Student: What is the target, and where does the antibody Fv sit?

The target sequence: MAVAATSYEHIAIDENGVPQIVGANTKVVEVVVHMRASGISAEQLAVELPHLTPAQIHSAMAYYWDHKDELDADVARRREYAERMRREMGQPPIVGKLRQQGLI

The starting Fv: VH: EVQLVESGGGLVQPGRSLKLSCLASGSIFEELLMKWIRQAPGKGLEWVASIYGDGGSTYYADTVKGRFTISRDNARNTLYLQMTSLRSEDTALYYCAANFFVDPSRGLGFWGPGTVVTVSS VL: EIVLTQSPTTMAASPGEKVTLNCLASSSVSLMTWYQQKSGASPKLWIYGTSNLASGVPNRFSGSGSGTSYSLAISSMEAEDVATYYCLHEIFFGPVTFGAGTKLELK

The two are predicted to dock like this:
Amino acid sequence: MAVAATSYEHIAIDENGVPQIVGANTKVVEVVVHMRASGISAEQLAVELPHLTPAQIHSAMAYYWDHKDELDADVARRREYAERMRREMGQPPIVGKLRQQGLI
Amino acid sequence: EVQLVESGGGLVQPGRSLKLSCLASGSIFEELLMKWIRQAPGKGLEWVASIYGDGGSTYYADTVKGRFTISRDNARNTLYLQMTSLRSEDTALYYCAANFFVDPSRGLGFWGPGTVVTVSS
Amino acid sequence: EIVLTQSPTTMAASPGEKVTLNCLASSSVSLMTWYQQKSGASPKLWIYGTSNLASGVPNRFSGSGSGTSYSLAISSMEAEDVATYYCLHEIFFGPVTFGAGTKLELK
């Protein structure tokens, strides 16, 4: 819903202030996270993601580089949460049961 | 720990509708990338739909596009699959599965036990 | 669309035998994920990012591959390894493709 245009072809801001690719229902941060997770170039990503055009991906990456500090901080915050949750999942089942019952 | 529990399956006639739910606990729901995966009796796994934590990014398999809608209610920690125009080939065990959005290469680490949908006359 | 072809469709192995399950992609992919599913149970994440073992997976398992050819190996078969194994190429915000599975049985 309601989006604001940017100076980047294919990139608009959604109602929550989040940069997204117009017409693809994909956020800029999602492209960045995918590229980092797979270790591939933007050109290779365009081959793997047939719902996105090369122009859309390159525009998202241009936007990312111009707003790098902000987007990197968002990614880092989310990664920290994920790592914390993974550490909590590593607790033995008996420890979790005891904590739930208030015994430790 | 993240736990997922599906509900809402049942026996329905072709052409009818069902809404599946998946309740998540043990994490901030908005950080989860969530998917519906189904498995027909005696068959393999089939992806149905995916949704990101903020509910803005949704994706569908061609076999369900236009008939199924994935959505989420972050306040209730619940994922939904609205199914319409059901067909006999939609008969399957429907799994809710999740991963943390930020680490997509880690795979779907959390799965519910599934809810059975049977579409039969 | 990427098609994943798993081979063999079924395989039987004796305890202690080396097992190799294959997954062939119709075009080059960057990563492969594997799931183990025992009869009557939900799938479990087994190997992610091509070669990383998920939590709780025994060290006798390994994953490898690149491009179009990927494999899951068990250095020494055990009875608890009886299951169906699915390979998956995951585009986390786009299409997801599962292989048809390889059923591993105890000989």

Tutor: It is a DUF433 domain-containing protein from an Acidobacteriota bacterium. The site spans helical stretches around E30 to A37 and R78 to M89, plus loops around N25 and H51. Target residues have no prefix, H: and L: mark the antibody's heavy and light chains, and numbering is sequential along each. All structures and binding effects here are computed, not measured.

Student: What does the first trial, H:F101T, do?

Tutor: The predicted effect is neutral. This CDR-H3 ring lies against E30 and R78, whereas threonine only grazes V33, and H:G56 loses its hydrogen bond to N25. The contacts don't explain why these losses are tolerated.

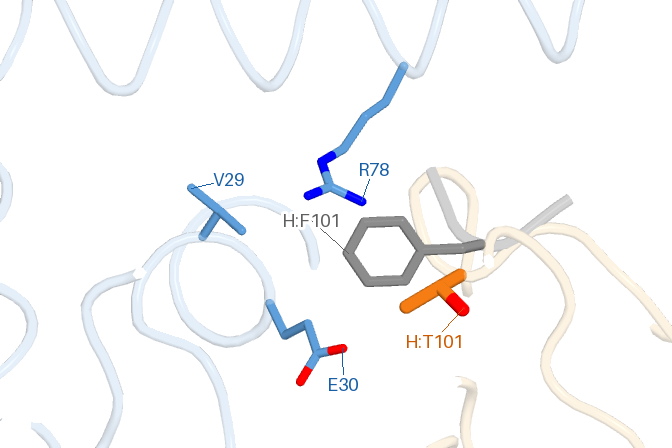
H:F101T near V29, E30 and R78, with the old side chain gray, the new one orange and target residues blue. Each close-up shows one of several predicted models, with close polar atoms joined by dashes; only those that persist from model to model count as bonds in the text.

Student: And H:I28Y, in CDR-H1?

Tutor: The calculation has no preference. Isoleucine touches Y81 and hydrogen-bonds to it through the backbone. Tyrosine loses that bond but reaches M85 as well, perhaps an even trade.

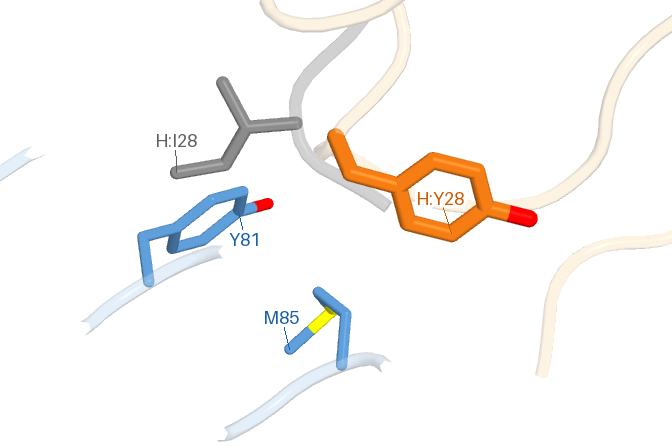
H:I28Y with Y81 and M85.

Student: What about H:E31T/L:F92Y/L:F93Y?

Tutor: It is computed to be unfavorable, and the model cannot place it reliably. Threonine gives up the charge that pairs H:E31 with R78. The tyrosines add hydroxyls to CDR-L3 rings that meet H34 and, for L:F93, also L49 and H51. Any of these could be responsible.

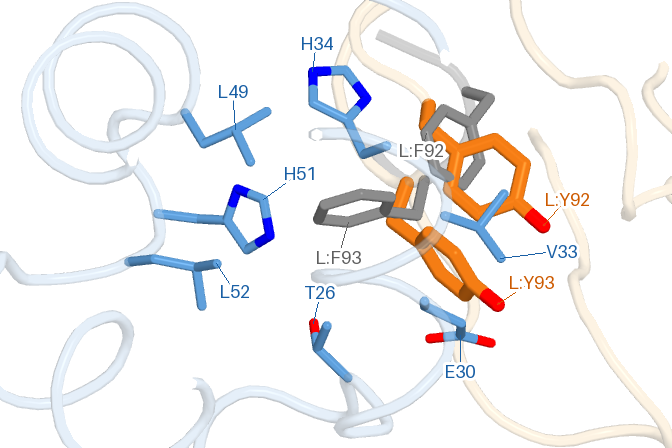
L:F92Y/L:F93Y, overlaid on the parent's pose, near E30, H34, L49 and H51.

Student: How does H:I28V fare?

Tutor: It is about as likely to bind as the parent sequence, by the model. Valine keeps both the Y81 contact and the backbone hydrogen bond, so isoleucine's extra carbon seems dispensable.

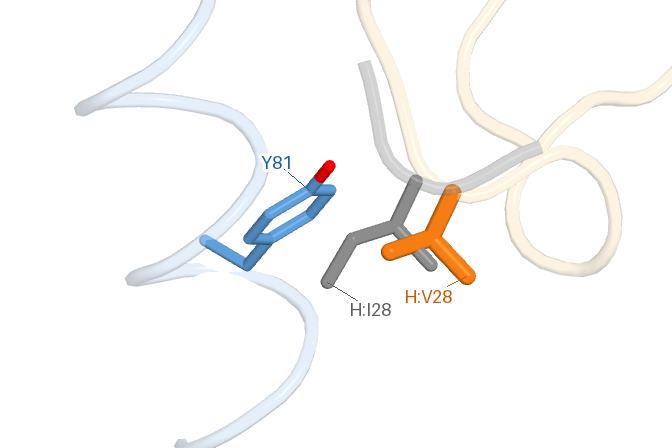
H:I28V beside Y81.

Student: And H:D103G?

Tutor: The predicted effect is negative, with no trustworthy pose. In CDR-H3, the aspartate forms salt bridges with R79 and R86. Glycine probably suffers from losing that charge, and may also loosen the loop.

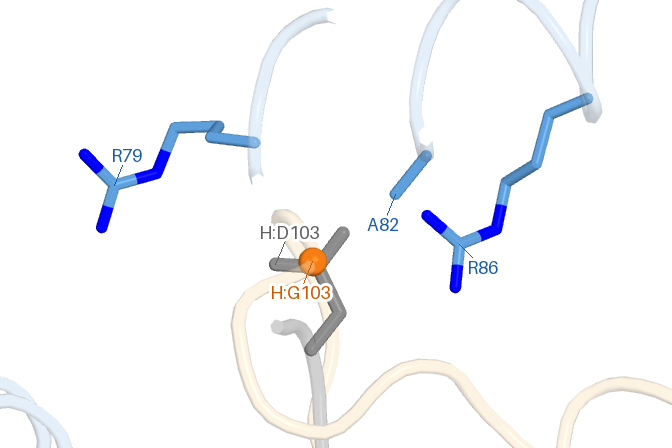
H:D103G with R79, A82 and R86.

Student: What comes of H:S27W/H:P104I/L:F92M?

Tutor: Together they are computed to be neutral. Tryptophan reaches M89, where serine only brushes Y81 and M85. Isoleucine meets H34 instead of proline's V33 and A37, and methionine meets E30 instead of phenylalanine's H34. Gains and losses may cancel, so the starting design remains the parent sequence.

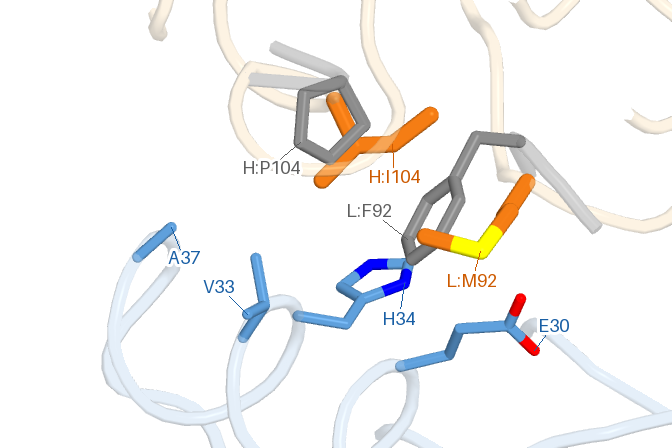
H:P104I/L:F92M with E30, V33, H34 and A37.

Student: What happens with H:S57L, in CDR-H2?

Tutor: The calculation strongly favors it, and it becomes the parent sequence. Serine hydrogen-bonds to E30 and the N25 backbone. Leucine abandons those bonds and rests against H51, while H:G56 also lets go of N25. Covering the histidine ring with a nonpolar side chain is plausibly worth more than polar bonds that compete with water.

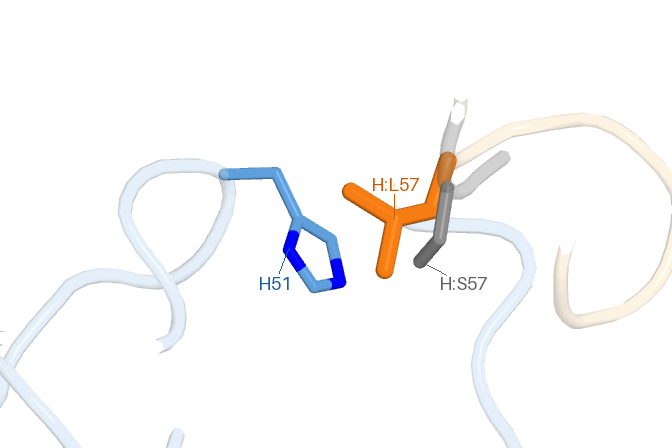
H:S57L beside H51, with the old binder overlaid on the new pose.

Student: And L:S30R, in CDR-L1?

Tutor: Predicted binding is essentially unchanged. Serine has no lasting contact, and the longer arginine merely skims A37, which offers no charge to pair with. The mutation is not kept.

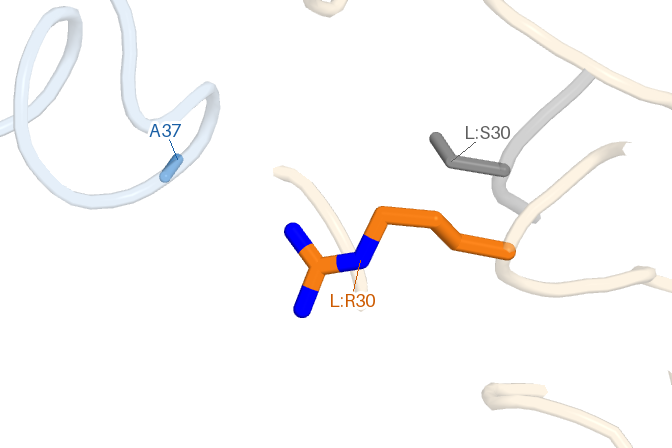
L:S30R near A37.

Student: What about H:F29N/H:S105Y/H:G109R?

Tutor: This variant is much less likely to bind, by the model. The asparagine and tyrosine make only faint contact, with Y81 and A37 respectively, while H:I28 and H:E31 lose their hold on Y81. The arginine lands against R86, where like charges may repel. This trial cannot apportion the blame.

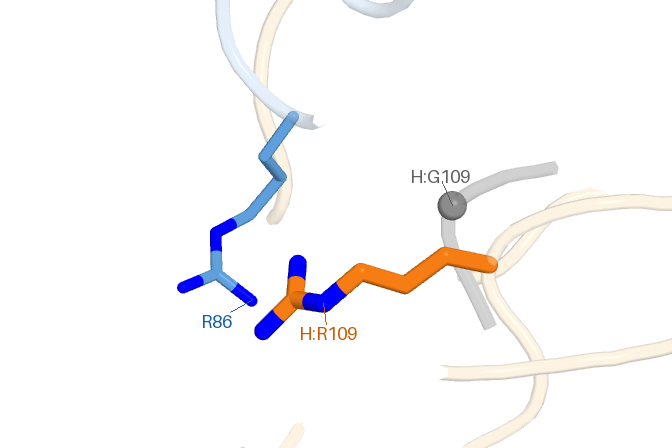
H:G109R beside R86.

Student: How does H:E30D/H:E31D/L:S30R do?

Tutor: It is computed to be favorable and becomes the parent sequence, retaining H:L57. In CDR-H1, H:D30 gains a salt bridge and a backbone hydrogen bond with K27, where glutamate had no stable contact. H:D31 keeps the R78 salt bridge but leaves Y81. L:R30 hydrogen-bonds to the S38 backbone, and H:Y52 and H:L57 settle against L49. Short acids may suit these basic neighbors, but although L:S30R alone was neutral, no single mutation can take the credit.

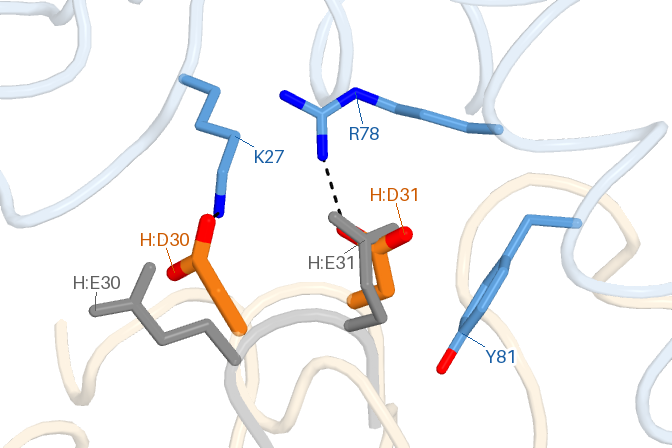
H:E30D/H:E31D with K27, R78 and Y81.

Student: What does H:P104F do?

Tutor: Its predicted effect is strongly negative. This CDR-H3 proline fits against V33 and A37, and phenylalanine keeps only A37. In CDR-H2, H:Y52 loses L49 and H51, and H:D54 loses its backbone bond to N25. Since isoleucine was tolerated in an earlier combination, the aromatic ring's bulk may matter more than the loss of proline.

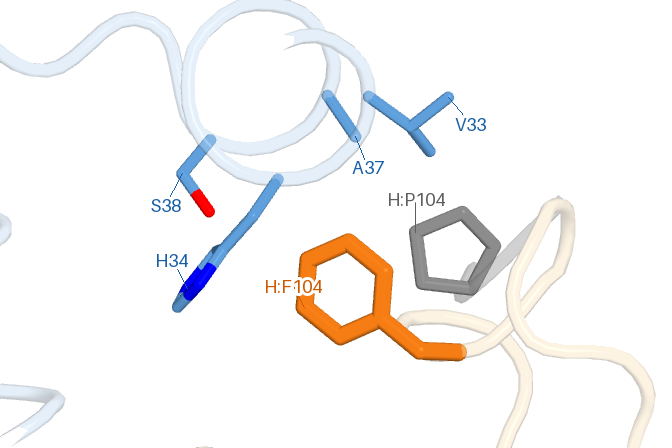
H:P104F with V33, H34, A37 and S38.

Student: And H:G109R alone?

Tutor: It is heavily disfavored by the calculation. Glycine lightly touches M89, whereas arginine presses its positive charge against R86. L:R30 gains a salt bridge to E48, but CDR-H2 loses contacts with N25 and L49. Repulsion or crowding is a likely cause, and may also explain the earlier combination containing this mutation.

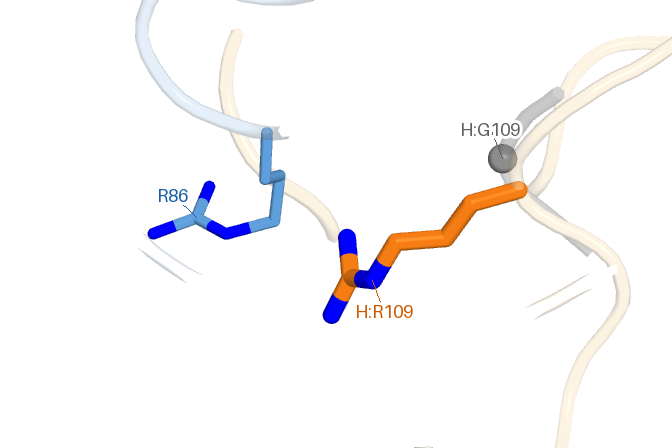
H:G109R next to R86.

Student: What about H:P104F/H:S105Y/H:G109R?

Tutor: That is computed to be very unfavorable. Phenylalanine now contacts V33, H34 and A37, tyrosine reaches A37, and arginine again meets R86. However, the Fv shifts, and H:L57 loses L49 and P50. Added bulk in CDR-H3 seems to come at the expense of CDR-H2.

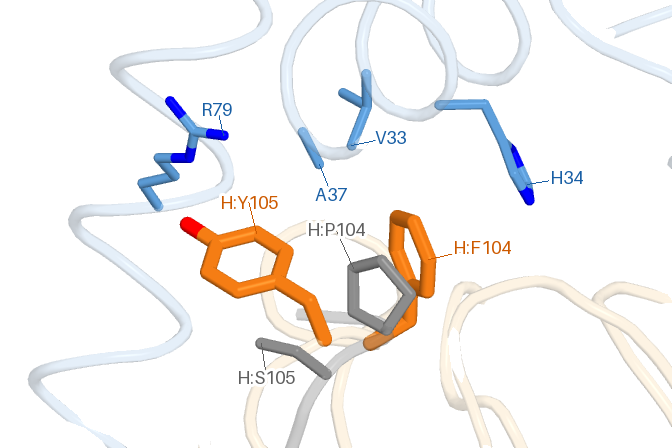
H:P104F/H:S105Y with V33, H34, A37 and R79.

Student: How about H:F29N by itself?

Tutor: By the model, it is less likely to bind. Phenylalanine has no persistent target contact. Asparagine touches Y81, but the pose moves and H:I28 loses both its Y81 contact and its backbone bond, as in the earlier combination. The ring may support CDR-H1 from within.

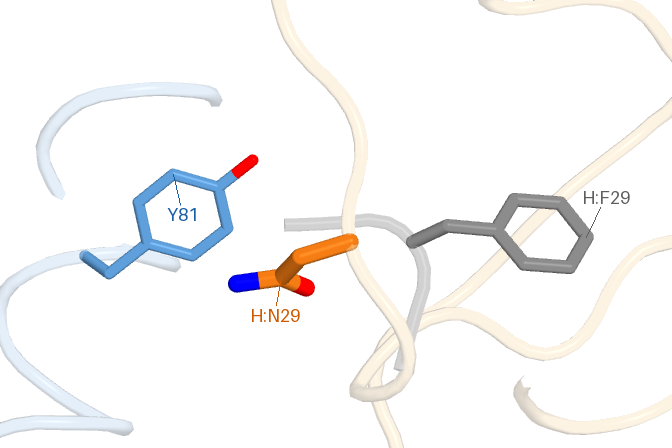
H:F29N beside Y81.

Student: And H:P104F/H:S105Y/L:E90H?

Tutor: The calculation disfavors it, though less than H:P104F alone, a difference the contacts don't explain. Phenylalanine spans V33, H34 and A37, tyrosine hardly reaches A37, and position L:90 has no regular target contact before or after. The Fv again shifts, and CDR-H2 loses its L49 contacts.

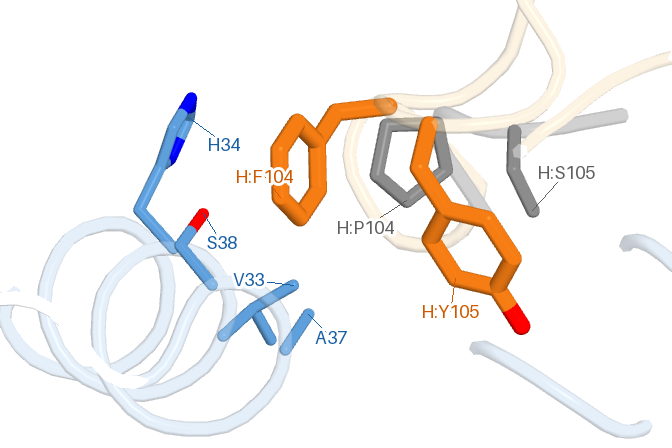
H:P104F/H:S105Y with V33, H34, A37 and S38.

Student: What does H:R106N do?

Tutor: The predicted effect is negative. This CDR-H3 arginine lies along R86 despite their like charges. Asparagine scarcely reaches R86, H:N99 loses its hydrogen bond to that residue, and H:F101 loses K27. The long side chain's packing may outweigh the repulsion here.

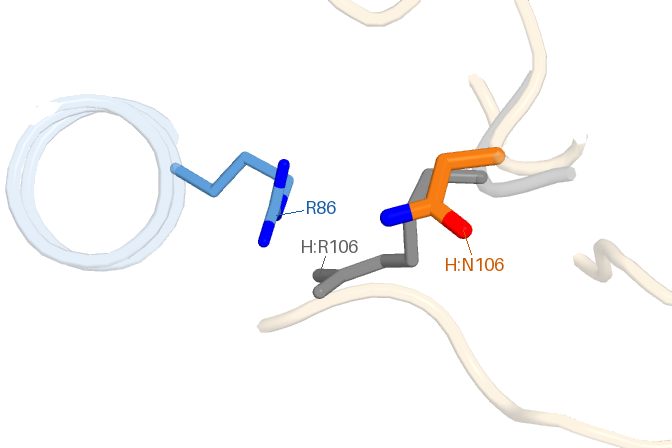
H:R106N beside R86.

Student: Which design is best overall?

Tutor: The one carrying H:E30D/H:E31D/H:S57L/L:S30R. By the model, it is far more likely to bind than the starting Fv, though its interface is predicted with only moderate confidence.

Its sequence: VH: EVQLVESGGGLVQPGRSLKLSCLASGSIFDDLLMKWIRQAPGKGLEWVASIYGDGGLTYYADTVKGRFTISRDNARNTLYLQMTSLRSEDTALYYCAANFFVDPSRGLGFWGPGTVVTVSS VL: EIVLTQSPTTMAASPGEKVTLNCLASSSVRLMTWYQQKSGASPKLWIYGTSNLASGVPNRFSGSGSGTSYSLAISSMEAEDVATYYCLHEIFFGPVTFGAGTKLELK

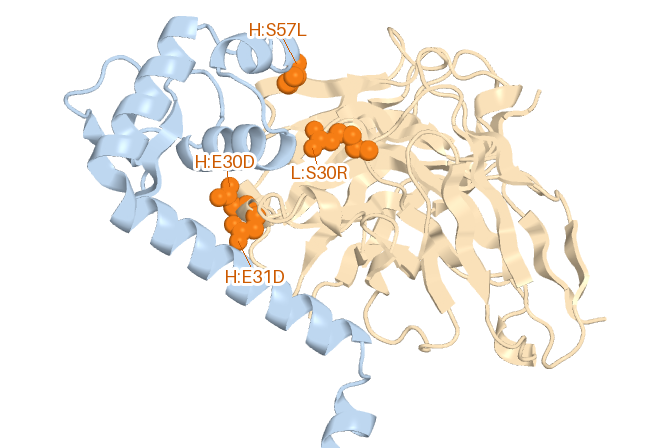
The final complex, with the target pale blue, the binder pale orange and the mutated side chains as orange spheres.

Student: So what does this target want from a binder?

Tutor: The predictions favor acids facing its basic residues: H:D103 at R79 and R86 and, as part of a combination, H:D30 at K27 and H:D31 at R78. They favor nonpolar H:L57 against the L49 to H51 loop, compact H:P104 against V33 and A37, and retaining H:F29 and H:R106. H:F100 covers Y81, A82 and M85, though its contribution is untested, while H:28 and H:101 tolerate some change. They argue against phenylalanine at H:104, arginine at H:109, and new contacts that pull CDR-H1 off Y81 or CDR-H2 off L49.